Researcher: The surface in question is a patch of strands and loops, part hydrophobic and part charged, on a NUMOD4 domain-containing protein from Lactobacillaceae. The minibinder meant to cover it has 69 residues, mostly in two helices.

Target: MVSDESTRLGLSEIWKDIKGYEGLYQVSSFGRVRSKRRRGAKGGILKLTLDKKNTDYFKIRLCKNNHYQAFFVHRLVAQAFIPNPNGYPQVNHKDEDRHNNFINNLEWCTNRYNSNYKNHNWKNSISQKGRKWVYQYSLFGDVIARYKTVSEAAEAMHGCSSNISHVVHGKGSTAYGYVWKYAD

Starting binder: MSFKAVLALSRLEEEAYRRLRKRQYRALTKAMYAGDVEAMASLHERYRERRRFIREVFRELRRELREER

Predicted starting complex, target first:
Amino acid sequence: MVSDESTRLGLSEIWKDIKGYEGLYQVSSFGRVRSKRRRGAKGGILKLTLDKKNTDYFKIRLCKNNHYQAFFVHRLVAQAFIPNPNGYPQVNHKDEDRHNNFINNLEWCTNRYNSNYKNHNWKNSISQKGRKWVYQYSLFGDVIARYKTVSEAAEAMHGCSSNISHVVHGKGSTAYGYVWKYAD
Amino acid sequence: MSFKAVLALSRLEEEAYRRLRKRQYRALTKAMYAGDVEAMASLHERYRERRRFIREVFRELRRELREER
Repeated sequence: MVSDESTRLGLSEIWKDIKGYEGLYQVSSFGRVRSKRRRGAKGGILKLTLDKKNTDYFKIRLCKNNHYQAFFVHRLVAQAFIPNPNGYPQVNHKDEDRHNNFINNLEWCTNRYNSNYKNHNWKNSISQKGRKWVYQYSLFGDVIARYKTVSEAAEAMHGCSSNISHVVHGKGSTAYGYVWKYAD
Repeated sequence: MSFKAVLALSRLEEEAYRRLRKRQYRALTKAMYAGDVEAMASLHERYRERRRFIREVFRELRRELREER
């Protein structure tokens, strides 16, 4: 695959102030974040970190009035550069690469669209829907069924709840030919 | 098919993705700090290609395992 010729021919990085952090921090059309030079601050490109819950999303902590707050970089880029006239709540990565925060890879979307864009997000969708339900997955990641309790799941398998309990607590991989996980 | 073998394949696939994400993070951080836009774009393209390659490899390995039962 070859890089975009317009990028190679001098596409300029555009910087905009981050809303609420004007004069302090900026975000770029390429997904970079910088601290502006000012009294008491040298300025420069900030190092991004990965989100603990989702290792692919870049995150940055910004400081204002001695208060730190964390932001997802893809949201900062979209908020700065991409109009959102319909007020969509989420930002999607078009190429499914969550590290890729170039402006042309981002779009505003609904929660349902973003959750269903690829089957890979089924884990996040399930946790948002449920309390401590027990989910039954095929060995290939398909959701087969859900149960209110480990005991109910075991009854459905005509088996022992301890075998399923072992798997949902991370002490085993499968039981009765399925993967088992708690919601949340 | 063998549940132990399927489990082993799943762990290997997840480890492959983990290593790829770690390498990608390190390389992107360097390119971002240096302002090397061409490197950033190339890293994204290669990351997609490598993710697809891993998925295809493990899909084929699982297919072979089903046929060997």

Modeller: Every structure and binding outcome here comes from a prediction, not a measurement. The starting binder, our first lead, has no reliably placed position on the target.

Researcher: Does M32L, in the binder's first helix, tend to improve or spoil binding?

Modeller: It tends to spoil predicted binding. Leucine is hydrophobic like methionine, though less flexible. Neither version docks convincingly, so no contact explains the loss.

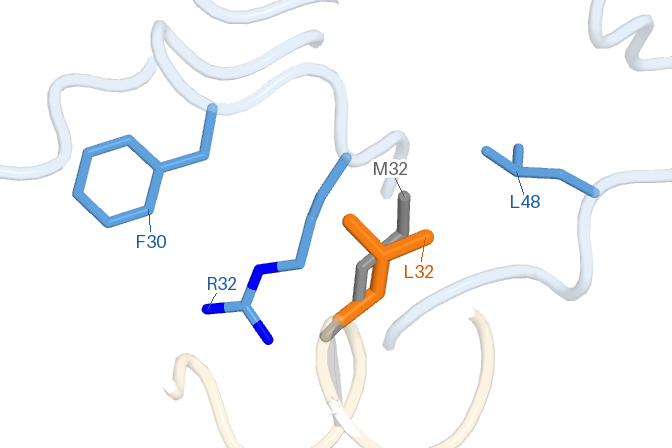
M32L near target F30, R32 and L48, with the old side chain gray, the new one orange and target residues blue. These views use one predicted model apiece and draw its polar contacts as dashes; some don't hold up in repeat predictions, and the text doesn't count them.

Researcher: Does H44W+E45D, in the second helix, strengthen the binder's hold?

Modeller: No, modelled binding gets weaker. One mutation enlarges a ring and the other shortens an acid, but placement remains uncertain and neither can be singled out.

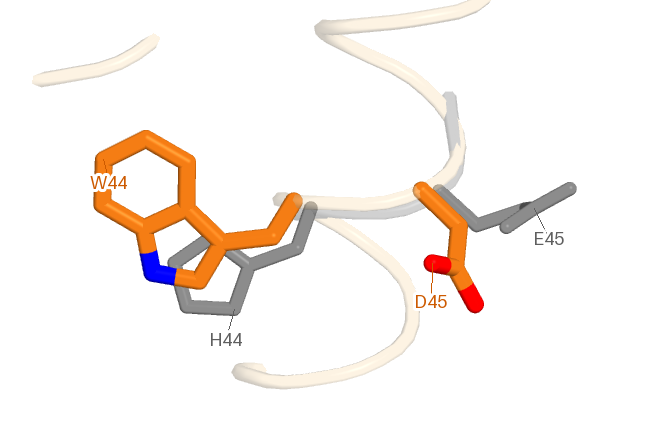
H44W+E45D, with no target residue near enough to draw.

Researcher: Would Y47F, on the same helix, make it bind any differently?

Modeller: Essentially no differently, by the prediction. Removing the hydroxyl leaves the binder without a settled position, and we keep the starting sequence.

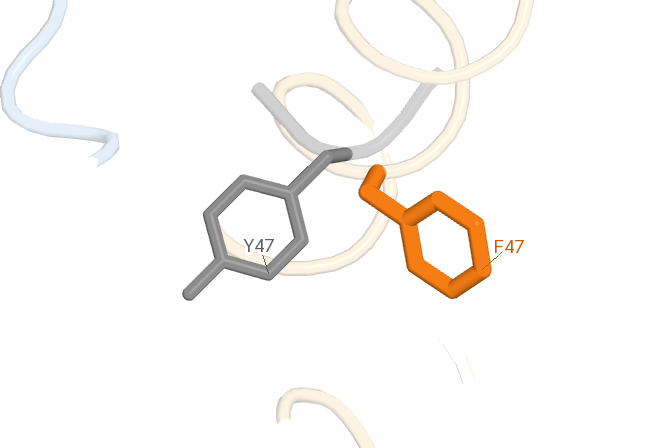
Y47F, with no target residue within drawing range.

Researcher: What happens to binding with F3H+Y47I?

Modeller: Predicted binding goes up, and this mutant becomes the current lead. The binder now docks, with I47 just grazing target D97 and H3, early in the first helix, making no lasting contact. A smaller side chain at 47 may let the second helix settle, but the two mutations share the result.

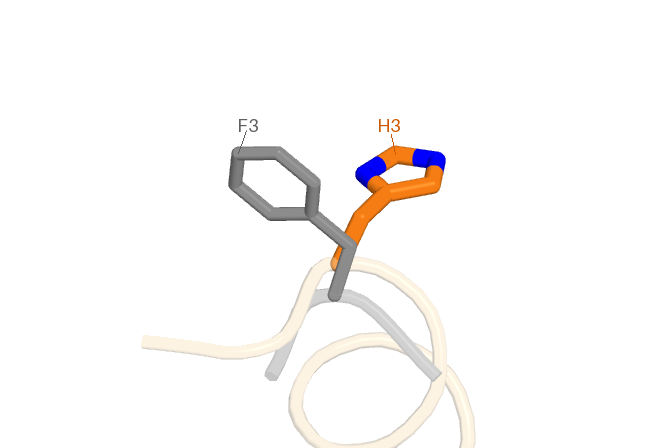
F3H, with no target residue close enough to show.

Researcher: Can S10N+M32I, both in the first helix, be regarded as beneficial?

Modeller: Yes, it is predicted to be, and both carry forward. Position 10 has no stable contact either way. Like methionine, binder I32 nestles against target R32, L48 and F58, with a backbone hydrogen bond to R32. As the binder shifts, its E14 gains a salt bridge to target R98 and its R21 presses against that same residue despite their like charges. Binder Q24 loses hydrogen bonds to target D97 and H99. Isoleucine's shape may suit this hydrophobic patch, though N10 could contribute.

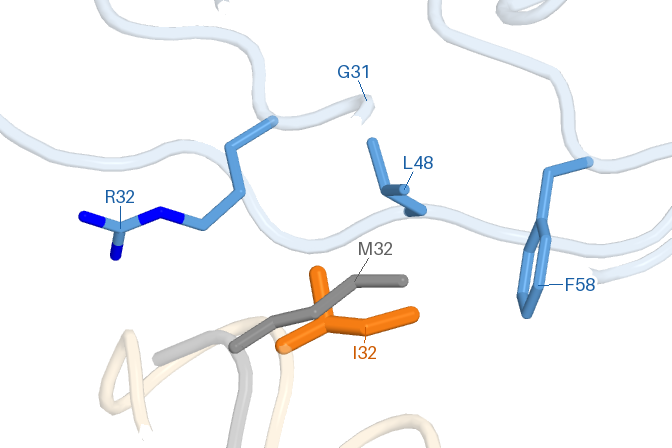
M32I among target G31, R32, L48 and F58.

Researcher: Does Y33M+R69Q tend to improve or spoil binding?

Modeller: It spoils computed binding badly. Binder Y33, in the first helix, rests on target I45 and makes a backbone hydrogen bond to target R32. Methionine touches target I45, L46 and K47 but loses that bond, and the binder moves, giving up the E14 salt bridge and T29's contact with target F58. Position 69, at the binder's tail, has no regular contact, so I suspect the lost tyrosine.

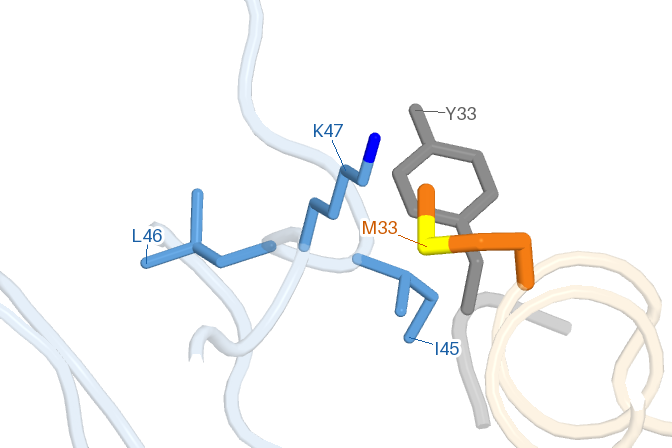
Y33M beside target I45, L46 and K47.

Researcher: Does I32K+R62P strengthen the hold?

Modeller: No, predicted binding gets far weaker, and the binder no longer docks reliably. Lysine puts a positive charge where I32 meets target L48, F58 and the already positive R32. Position 62 makes no lasting contact, but proline could disrupt the second helix. Either might be responsible.

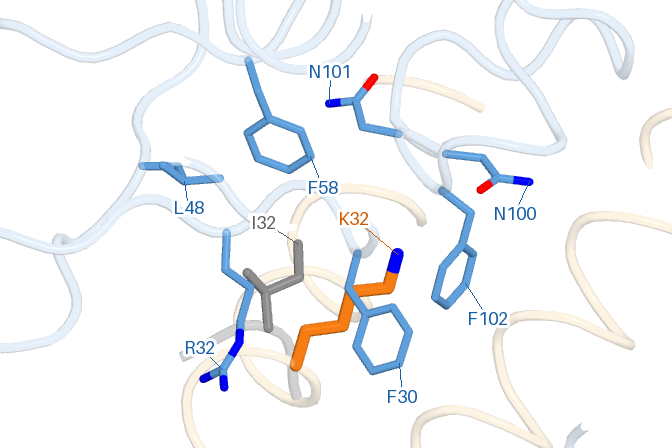
I32K overlaid on the earlier complex, with target R32, L48 and F58 among its neighbours.

Researcher: Would Y33D bind any differently from the current lead?

Modeller: Yes, much more weakly in the model. Aspartate forms a salt bridge with target K47, but the I45 contact and the backbone bond to target R32 disappear. The displaced binder also loses E14's salt bridge and R51's hydrogen bond to the backbone of target E96. A new charge pair apparently cannot replace the broad tyrosine ring.

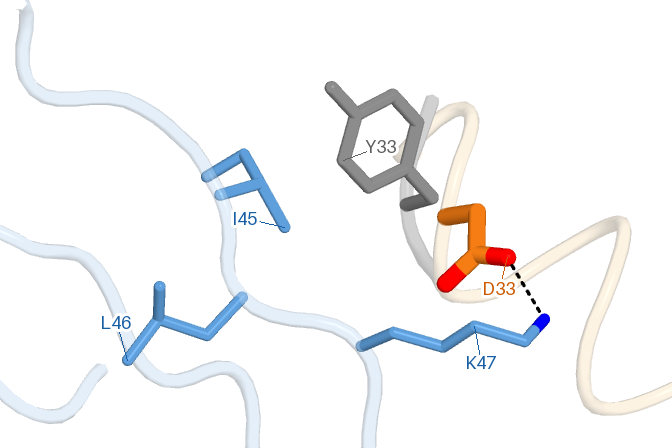
Y33D with target I45, L46 and K47.

Researcher: What happens with A41L+R59F, both in the second helix?

Modeller: Predicted binding stays about where it is, and so does the lead. Leucine leans on target F102, which alanine only brushes, while position 59 has no consistent contact before or after. The binder shifts, and the added hydrophobic contact brings no net gain in this pairing.

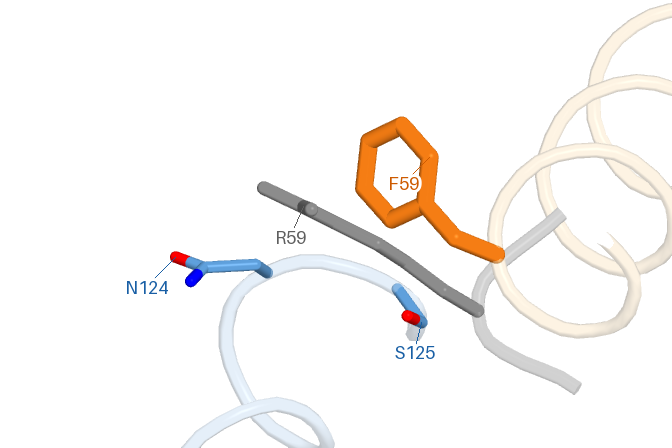
R59F near target N124 and S125.

Researcher: Can Y33S be regarded as beneficial?

Modeller: No, it is predicted to be severely detrimental. Tyrosine's contacts with target I45 and R32 give way to a binder with no dependable placement. Serine is small and uncharged, which suggests that losing the large ring is damaging even without aspartate's charge.

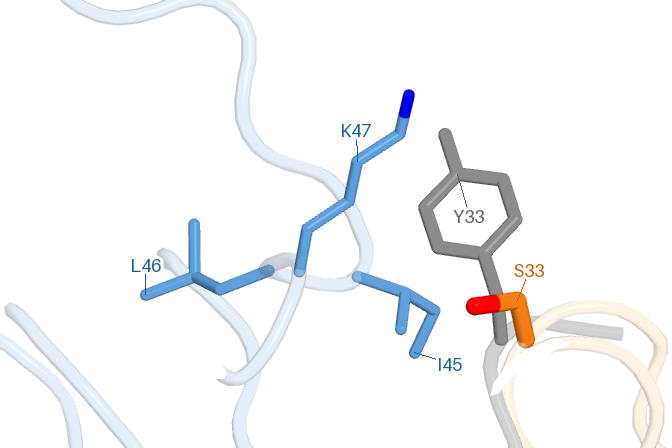
Y33S overlaid on the earlier complex, beside target I45, L46 and K47.

Researcher: Does R59D tend to improve or spoil binding?

Modeller: It tends to improve modelled binding, and D59 joins the lead. Neither residue touches the target consistently. The binder shifts and its R21 comes away from target R98. Reversing the charge may alter longer-range electrostatics, but the contacts offer no clear explanation.

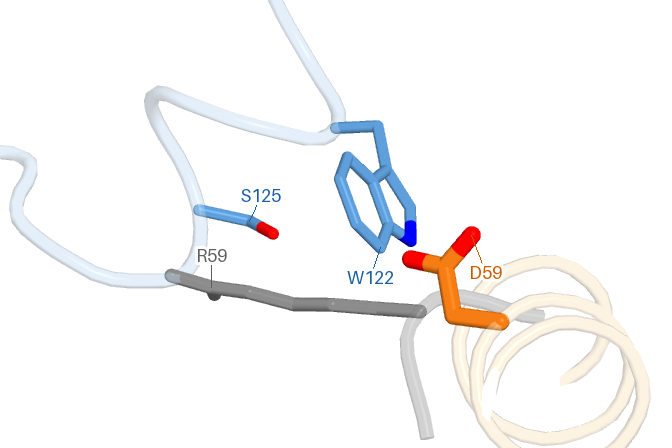
R59D near target W122 and S125.

Researcher: Does R51I, in the second helix, strengthen the hold?

Modeller: No, computed binding gets far weaker. Binder R51 lies against target E96, pairing with its charge and hydrogen bonding to its backbone. Isoleucine touches target E96 and D97 but can make neither bond. The binder moves and finds new contacts, A16 and R19 with target F140 and R18 with target D56, which fail to compensate. This acidic loop seems to need a positive partner.

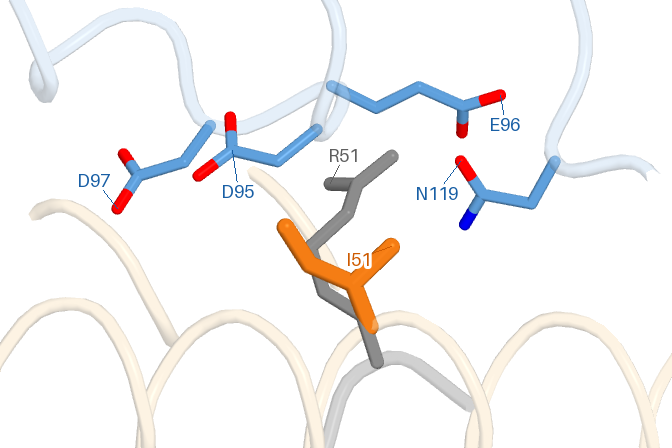
R51I with target D95, E96, D97 and N119.

Researcher: Would Y17E+D59I, one mutation in each helix, bind any differently?

Modeller: Yes, more weakly, as predicted. Neither position holds a contact before or after, although the binder shifts. Giving up the favored aspartate may matter, but Y17E could too.

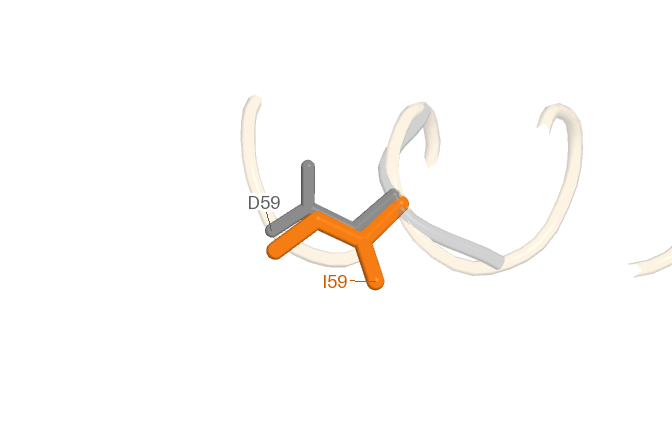
D59I, with no target residue near enough to appear.

Researcher: What happens with R21I+Y33H, both in the first helix?

Modeller: Predicted binding falls sharply, and the docking becomes unreliable. In the current lead, R21 forms a salt bridge with target D56 and lies against target H99, while Y33 covers target I45. Isoleucine removes the charge, and histidine is a smaller, more polar ring. Since the other replacements of Y33 also fare badly, R21's share of the loss is unclear.

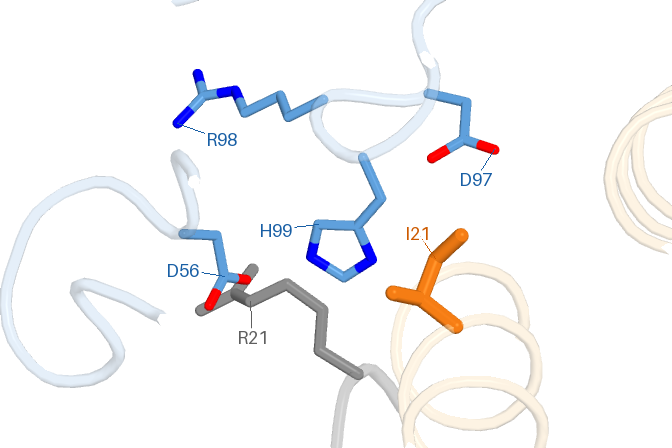
R21I with target D56, D97, R98 and H99.

Researcher: Can K22R, in the first helix, be regarded as beneficial?

Modeller: Yes, the prediction favors it, and it enters the lead. Lysine has no lasting contact, whereas arginine forms a salt bridge with target D56, lies along target K52 and hydrogen bonds to its backbone. The charge is unchanged, so arginine's reach and extra hydrogen bond donors are the likely reason. With the shift, binder H44 gains a hydrogen bond to target N100, and R21 returns to target R98.

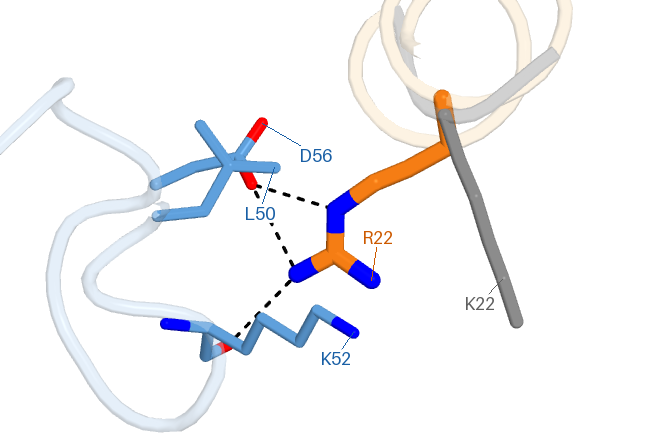
K22R with target L50, K52 and D56.

Researcher: Does H3F tend to improve or spoil binding?

Modeller: It seems to do neither in the prediction, so H3 stays. Neither side chain engages the target steadily, though a shift brings binder V6 against target W122. This reversal hints that Y47I mattered more than F3H earlier, albeit in a different background.

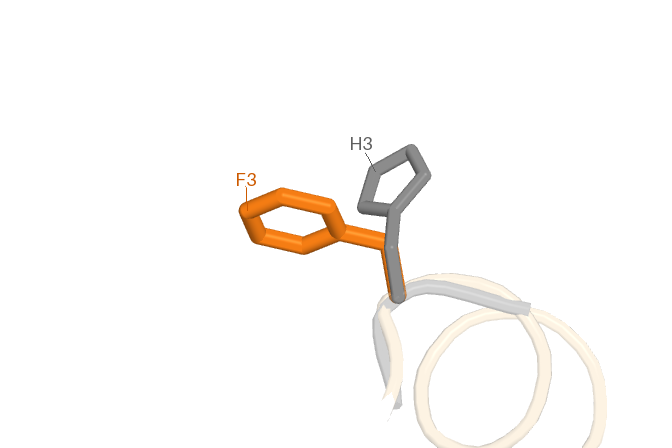
H3F, with no target residue close enough to draw.

Researcher: Which design is best overall, and what does this target want?

Modeller: The best carries F3H+S10N+K22R+M32I+Y47I+R59D. It has a confidently modelled interface and far better predicted binding than the start.

Final binder: MSHKAVLALNRLEEEAYRRLRRRQYRALTKAIYAGDVEAMASLHERIRERRRFIREVFDELRRELREER

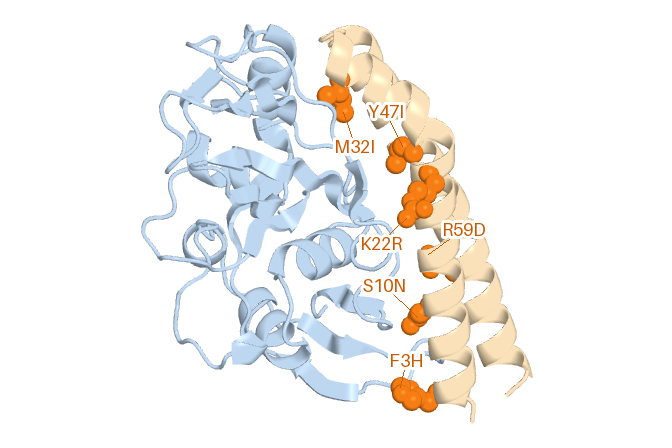
The final complex, with the target pale blue, the binder pale orange and side chains that differ from the start as orange spheres.

Modeller: The predictions favor a hydrophobic centre with positive side chains on either side. On the binder's first helix, Y25, L28, T29 and I32 gather around target F58, while the large ring of Y33 covers target I45. On the second, V37 and M40 meet target F30 and F102, H44 hydrogen bonds to target N100, and I47 rests on target D97. Arginines answer the target's acids: binder R21 and R22 pair with D56, R48 with D95, and R51 and R55 with E96.

The clearest support, from single mutations, is for tyrosine at binder position 33, arginine at 22 and 51, and, less explicably, aspartate at 59. Many of the other contacts are never varied alone. The predictions argue against small polar residues at 33 and a hydrophobic replacement at 51, and less certainly against lysine at 32 or proline in the second helix. They also show that new contacts need not help when the binder gives up established ones to make them.